The target is a beta/gamma crystallin 'Greek key' domain-containing protein from Clonostachys.

Target sequence: MQPLIVLCLVLGWLGSQVSAANVLRIFERPFFHGHHASVSKDQCKDLKEFTLGVQSLKLPEEEGISCYFYGEPGCSGAPYRAYTTSRQDIQEYAGSLLCVTSTTST

Starting binder sequence: NPVEVADIPPSDLIEFLRRFIEALEESGREEEAEMASRGLRRVDSVERLQAMVLHIFRRMGDSPIAERALSMLSPDKRRRLEQLRRKLAGQ

The predicted pose of the binder on its target:
């Protein structure tokens, strides 16, 4: 009972962190098909498993998130492209991406 | 001097990508060739072109497809691309 309860709390903590941070879904094919992955906010995502790049993405506009694509892994250098909304048919051959809260002032 | 993708003329990057697409087609990998063709057609900047070549070399630089594509280039164009391929392969 104790080890199971501790495991549930740890999984709950990790799940809460992942749930609170997951802001983007990326897809290997257009129209939200094929291999896909979830992307956490404020975490650099290396795109090594996306052999021919990212061809669609789901990014709910109401979340106020900007996702930046980089040519190099590790989100190094300047991004070459940014998205703030879902895209059905793109082709991003990128090494990595980073999603952050869009800067908006009152 | 380590080779960087920025040291390679954009026209040589484009030619490599065309040969890479041809090599995919020769190998019967037609969906991948179509995806790469769409990517090349949508290139709107040198940075995006460079990102595409970097990604291919990181993911497929050791493959027979990349080797075949490079073999179709003239020796002058191949040299820097081959160095870049070897630098990035397996990353």
């Amino acid at each position: 009972m104790q080890p199971l309860i501790v495991l549930c709390l740890v999984l709950g903590w990790l799940g809460s962190q992942v749930s609170a941070a997951n802001v983007l879904r990326i897809f290997e094919r257009p129209f939200f098909h094929g291999h896909h992955a979830s992307v956490s906010k404020d975490q650099c995502k290396d795109l090594k498993e996306f052999t021919l790049g990212v061809q669609s993405l789901k990014l709910p506009e109401e979340e106020g998130i900007s996702c930046y694509f980089y040519g190099e892994p590790g989100c190094s250098g300047a991004p070459y492209r940014a998205y703030t909304t879902s895209r059905q048919d793109i082709q991003e051959y990128a090494g990595s991406l980073l999603c952050v809260t869009s800067t908006t002032s009152t | 001097n380590p080779v960087e993708v920025a040291d390679i003329p954009p026209s040589d990057l484009i030619e490599f990508l065309r040969r890479f697409i041809e090599a995919l087609e020769e190998s019967g990998r037609e969906e991948e060739a179509e995806m790469a063709s769409r990517g090349l057609r949508r290139v709107d900047s040198v940075e995006r072109l460079q990102a595409m070549v970097l990604h291919i070399f990181r993911r497929m630089g050791d493959s027979p497809i990349a080797e075949r594509a490079l073999s179709m280039l003239s020796p002058d164009k191949r040299r820097r691309l081959e160095q870049l391929r070897r630098k990035l392969a397996g990353q």

All structures and changes in binding described here are computational predictions, not measurements.

## Variant 1

With E47D and I56V, both in the binder's helix 3, the variant comes out about level with the starting design in the prediction. Each replacement shortens a side chain while keeping its character. Neither design can be placed reliably on the target, and the start remains the parent.

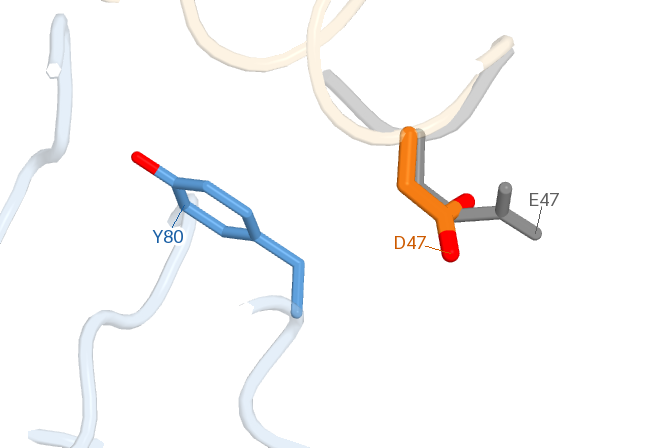
Binder replacement E47D near target Y80, with the old side chain in gray, the new one in orange and the target in blue. The close-ups each come from a single predicted structure, whose polar contacts are dashed; the text counts only contacts that most of the models share.

## Variant 2

M52R, in helix 3, underperforms in silico and is dropped. Putting a charge in place of a hydrophobic side chain may be unfavorable here, but with both binding modes uncertain, no contacts confirm this.

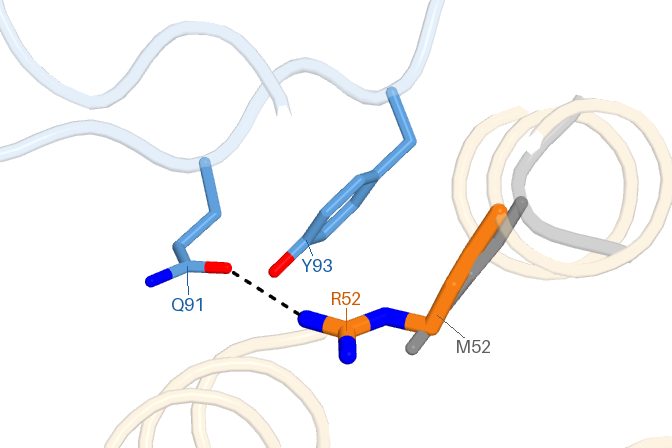
M52R with target Q91 and Y93.

## Variant 3

Combining R38F in helix 2 with M52I in helix 3 is expected to give a weaker binder, so the parent stays. One replacement trades a charge for an aromatic ring, and the other a flexible chain for a branched one. There is no dependable interface to show which matters.

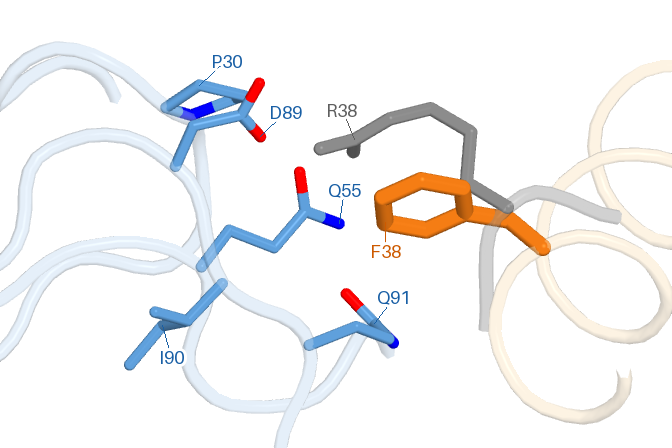
R38F with target P30, Q55, D89, I90 and Q91.

## Variant 4

R42N in helix 2 and A51K in helix 3 come out behind in the prediction and are set aside. The pair removes a positive charge from one helix and adds one to the other. Placement on the target is still uncertain, leaving the loss unexplained.

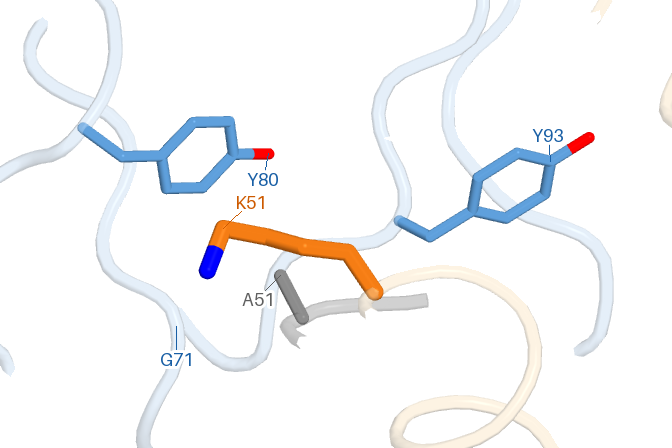
A51K with target G71, Y80 and Y93.

## Variant 5

The helix 3 replacement H55L underperforms the parent in silico and is not kept. Leucine lacks histidine's ring and its ability to form side-chain hydrogen bonds. Either could matter, though neither design has a settled binding mode.

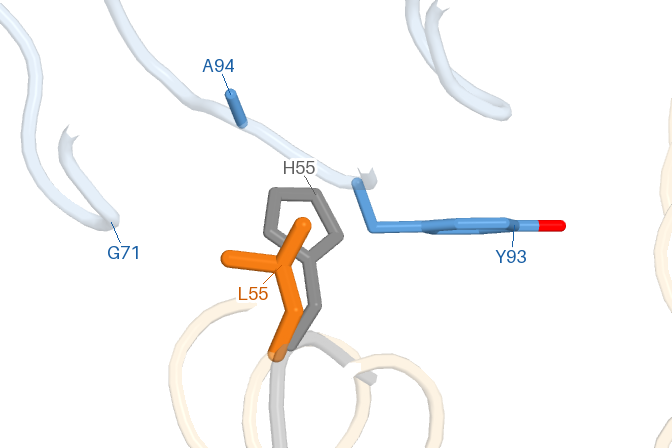
H55L with target G71, Y93 and A94, the parent superimposed on the variant's pose.

## Variant 6

A variant carrying E32N in helix 2 and R58K in helix 3 is expected to be a weaker binder, and the start stays as parent. One charge is removed and another changes shape, but no trustworthy contacts link either to the result.

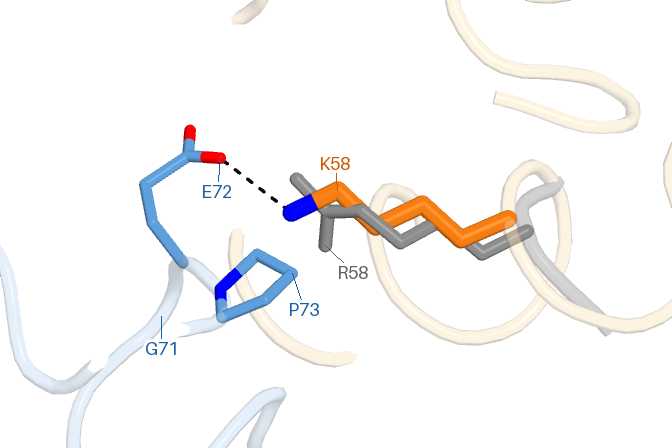
R58K with target G71, E72 and P73.

## Variant 7

A36L in helix 2, together with M60Y in helix 3, comes out far ahead in the prediction, and this variant becomes the parent. The binder now takes a well-defined position on the target. Its L36 rests against target Y93, while its Y60 only grazes target T51. Leucine plausibly gives the aromatic ring a hydrophobic surface that alanine is too short to supply, although the two replacements are not tested separately.

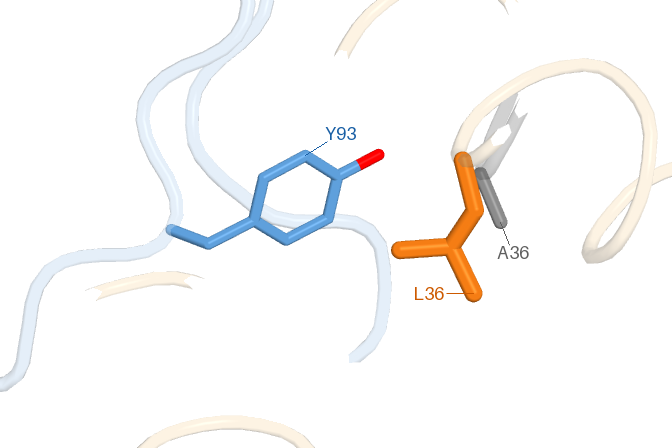
A36L with target Y93.

## Variant 8

H55E, in helix 3, is expected to make a much weaker binder and is discarded. In the parent, H55 hydrogen-bonds to the backbone of target T51 and lies against target T51 and Y93. With glutamate, the binder no longer docks reliably. As leucine also loses ground here, the site seems to favor a ring that can both pack and hydrogen-bond.

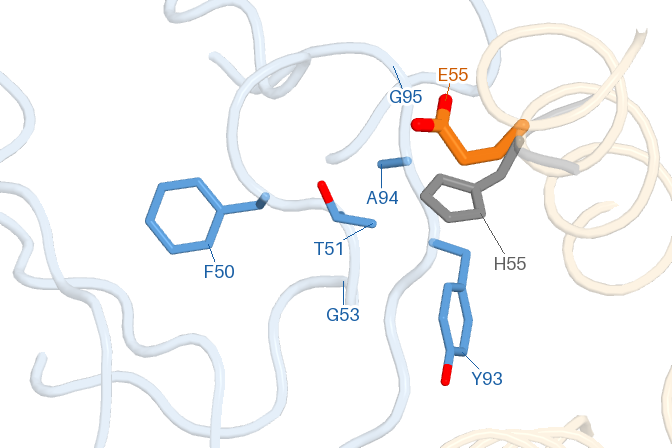
H55E overlaid on the parent's pose, with target residues including F50, T51, Y93 and A94.

## Variant 9

The helix 3 neighbors R58F and R59Y underperform in silico, leaving the parent unchanged. Binder R58 forms a salt bridge with target E72 and a hydrogen bond to the G71 backbone, whereas F58 only packs against target E72 and P73. Binder Y59 gives up arginine's hydrogen bonds to target K48 and T51, instead touching L47, K48 and P73 and bonding to the G95 backbone. Binder H55 also shifts from target T51 to A94. The new contacts apparently fail to repay those lost.

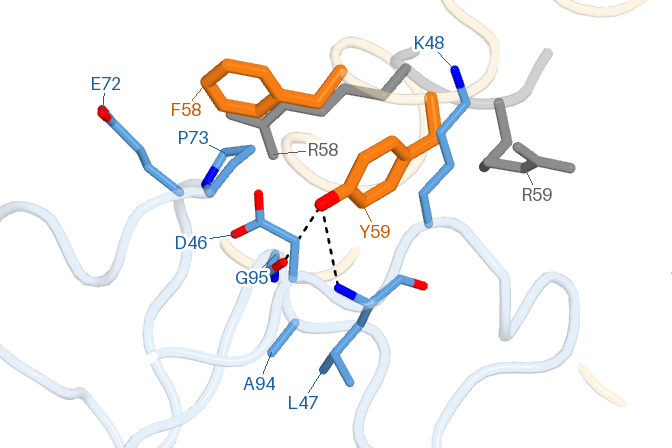
R58F and R59Y with target residues including L47, K48, E72, P73 and G95.

## Variant 10

E47P, in helix 3, outperforms the parent in silico by a wide margin and is carried forward. Glutamate packs against target Y80, which proline only brushes, so direct contact does not explain the gain. Proline may steady the beginning of the helix, or removing the negative charge may help.

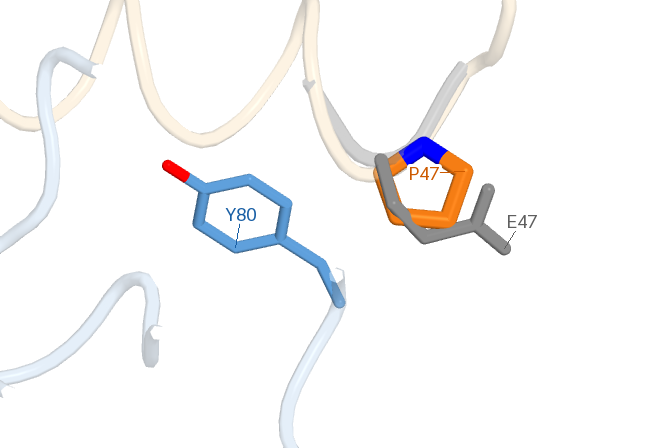
E47P with target Y80.

## Variant 11

Pairing P47E in helix 3 with Q83E in helix 5 puts the variant far behind in the prediction, and neither is kept. Binder position 47 skims target Y80 with either side chain, and position 83 makes no lasting contact, but binder R48 loses its packing against target R81. Given variant 10, losing proline is the likely cause, though Q83E may contribute.

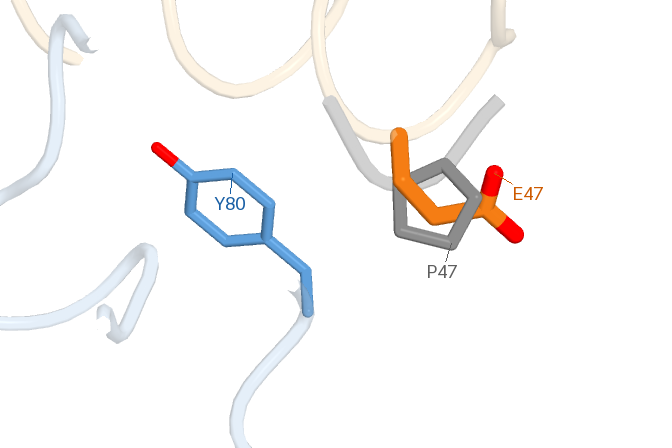
P47E with target Y80.

## Variant 12

L54Y and H55V, both in helix 3, heavily underperform in silico and are dropped. Binder Y54 lies against target G71, E72 and P73, a stretch that leucine hardly reaches. Binder V55 touches target Y93 and A94 but loses histidine's hold on T51. Some hydrogen bonds appear elsewhere, while binder R42 leaves target Q91 and binder R48 stops packing against target R81. The result fits a preference for H55, without ruling out a cost from Y54.

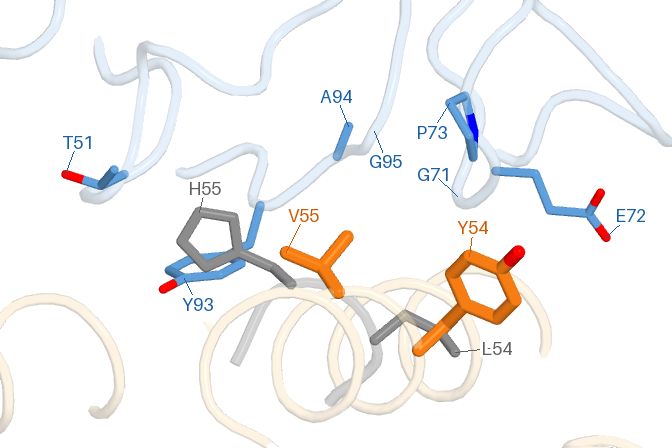
L54Y and H55V with target residues including T51, G71, E72, P73, Y93 and A94.

## Variant 13

With R59V in helix 3 and L88Y in helix 5, the variant is expected to be a stronger binder and becomes the parent. Binder V59 retains the contact with target T51. Binder Y88 packs against and hydrogen-bonds to target E72, where leucine has no stable partner. Meanwhile, binder R58 exchanges its bonds to target G71 and E72 for a salt bridge with D46, packing against K48 and a hydrogen bond to the G95 backbone. The gain could come from either replacement, directly or through this rearrangement.

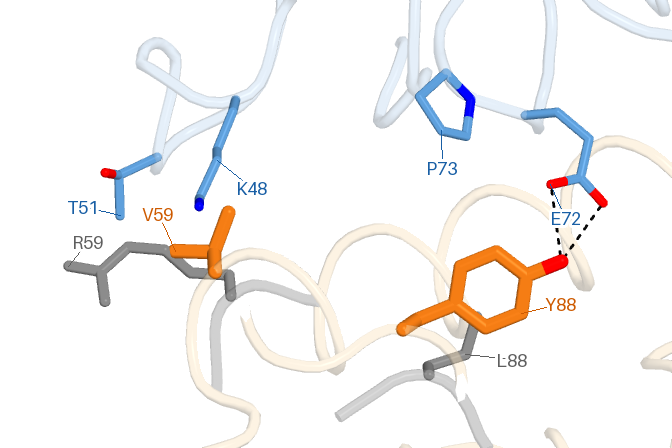
R59V and L88Y with target K48, T51, E72 and P73.

## Variant 14

P47V and V59W, in helix 3, come out far behind in the prediction, so the parent stands. Both add contact: binder V47 sits more firmly on target Y80, and binder W59 covers target K48, E49 and T51 and bonds to the K48 backbone. However, binder R58 loses its contacts with target D46, K48 and G95. Tryptophan may crowd out the arginine, and removing proline may carry its own cost.

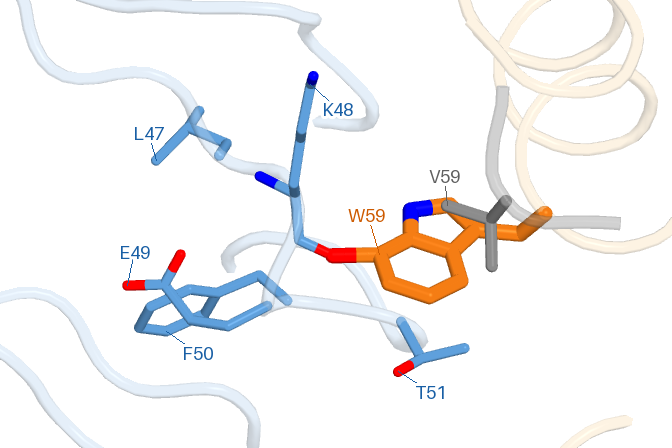
V59W with target L47, K48, E49, F50 and T51.

## Variant 15

R48K, in helix 3, roughly matches the parent in silico and is not adopted. Like arginine, lysine contacts target Y80, bonds to the Q91 backbone and sits near the positive charge of R81. It loses the salt bridge to target E92 and the packing against R81, which suggests that those contacts add little on balance.

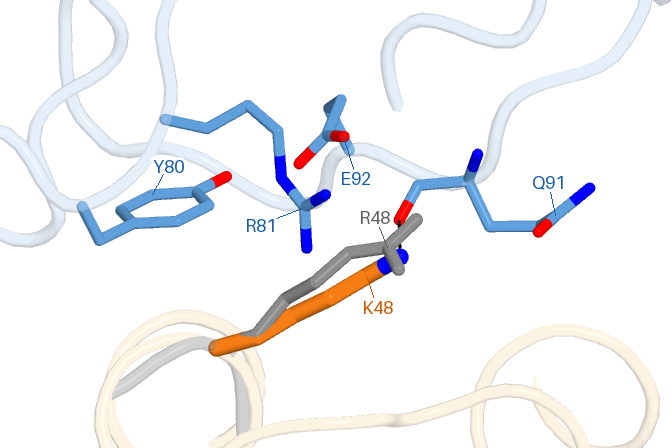
R48K with target Y80, R81, Q91 and E92.

## Variant 16

L36V in helix 2 and Q91Y in the binder's terminal loop are expected to yield a weaker binder, and the parent is retained. Binder V36 makes a backbone hydrogen bond to target Y93 but lacks leucine's packing there. Binder Y91 rests on target P73, which glutamine only grazes. Binder H55 gains bonds to the backbones of target F50 and A94 while losing packing against T51. Poorer coverage of target Y93 is a plausible cause, though it is not isolated.

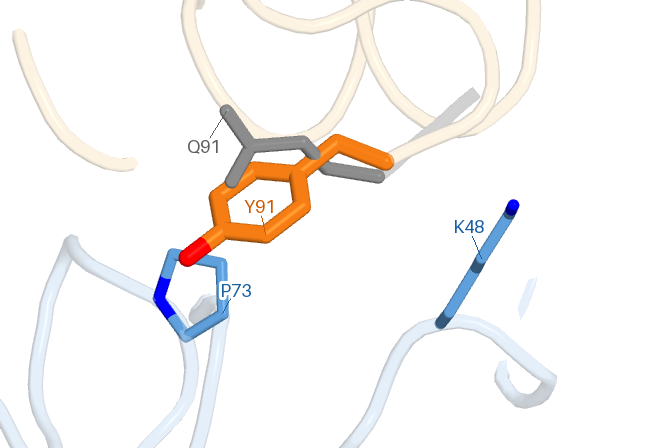
Binder Q91Y with target K48 and P73.

## The design and its interface

Variant 13 is the best of the series, coming out far ahead of the start in the prediction, with a confidently modelled interface. It carries A36L, E47P, R59V, M60Y and L88Y.

Final binder sequence: NPVEVADIPPSDLIEFLRRFIEALEESGREEEAEMLSRGLRRVDSVPRLQAMVLHIFRVYGDSPIAERALSMLSPDKRRRLEQLRRKYAGQ

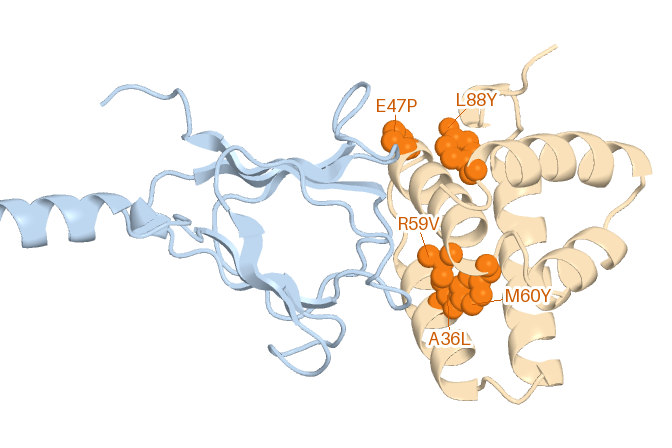
The final complex, with the target in pale blue, the binder in pale orange and side chains that differ from the start as orange spheres.

The predictions favor a binder that covers target Y93, T51 and L52 with helices 2 and 3. Hydrophobic binder residues L36 and M52 meet Y93, V59 and Y60 meet T51, and M35 meets L52. Binder H55 spans target T51 and Y93, and every variant replacing it falls behind.

Polar contacts surround this patch. Binder R38 and R42 pair with target D89, binder R58 with target D46, and binder D44 with target R81, while binder Y88 hydrogen-bonds to target E72. At binder position 48, arginine and lysine serve about equally. At position 47, proline is strongly favored over glutamate despite making little contact.

The predictions argue against a positive charge at binder position 52 and against giving up H55 or P47. More tentatively, since these replacements come in pairs, they disfavor shortening L36 or placing bulky aromatics at positions 58 and 59, where extra packing comes with the loss of R58's polar contacts.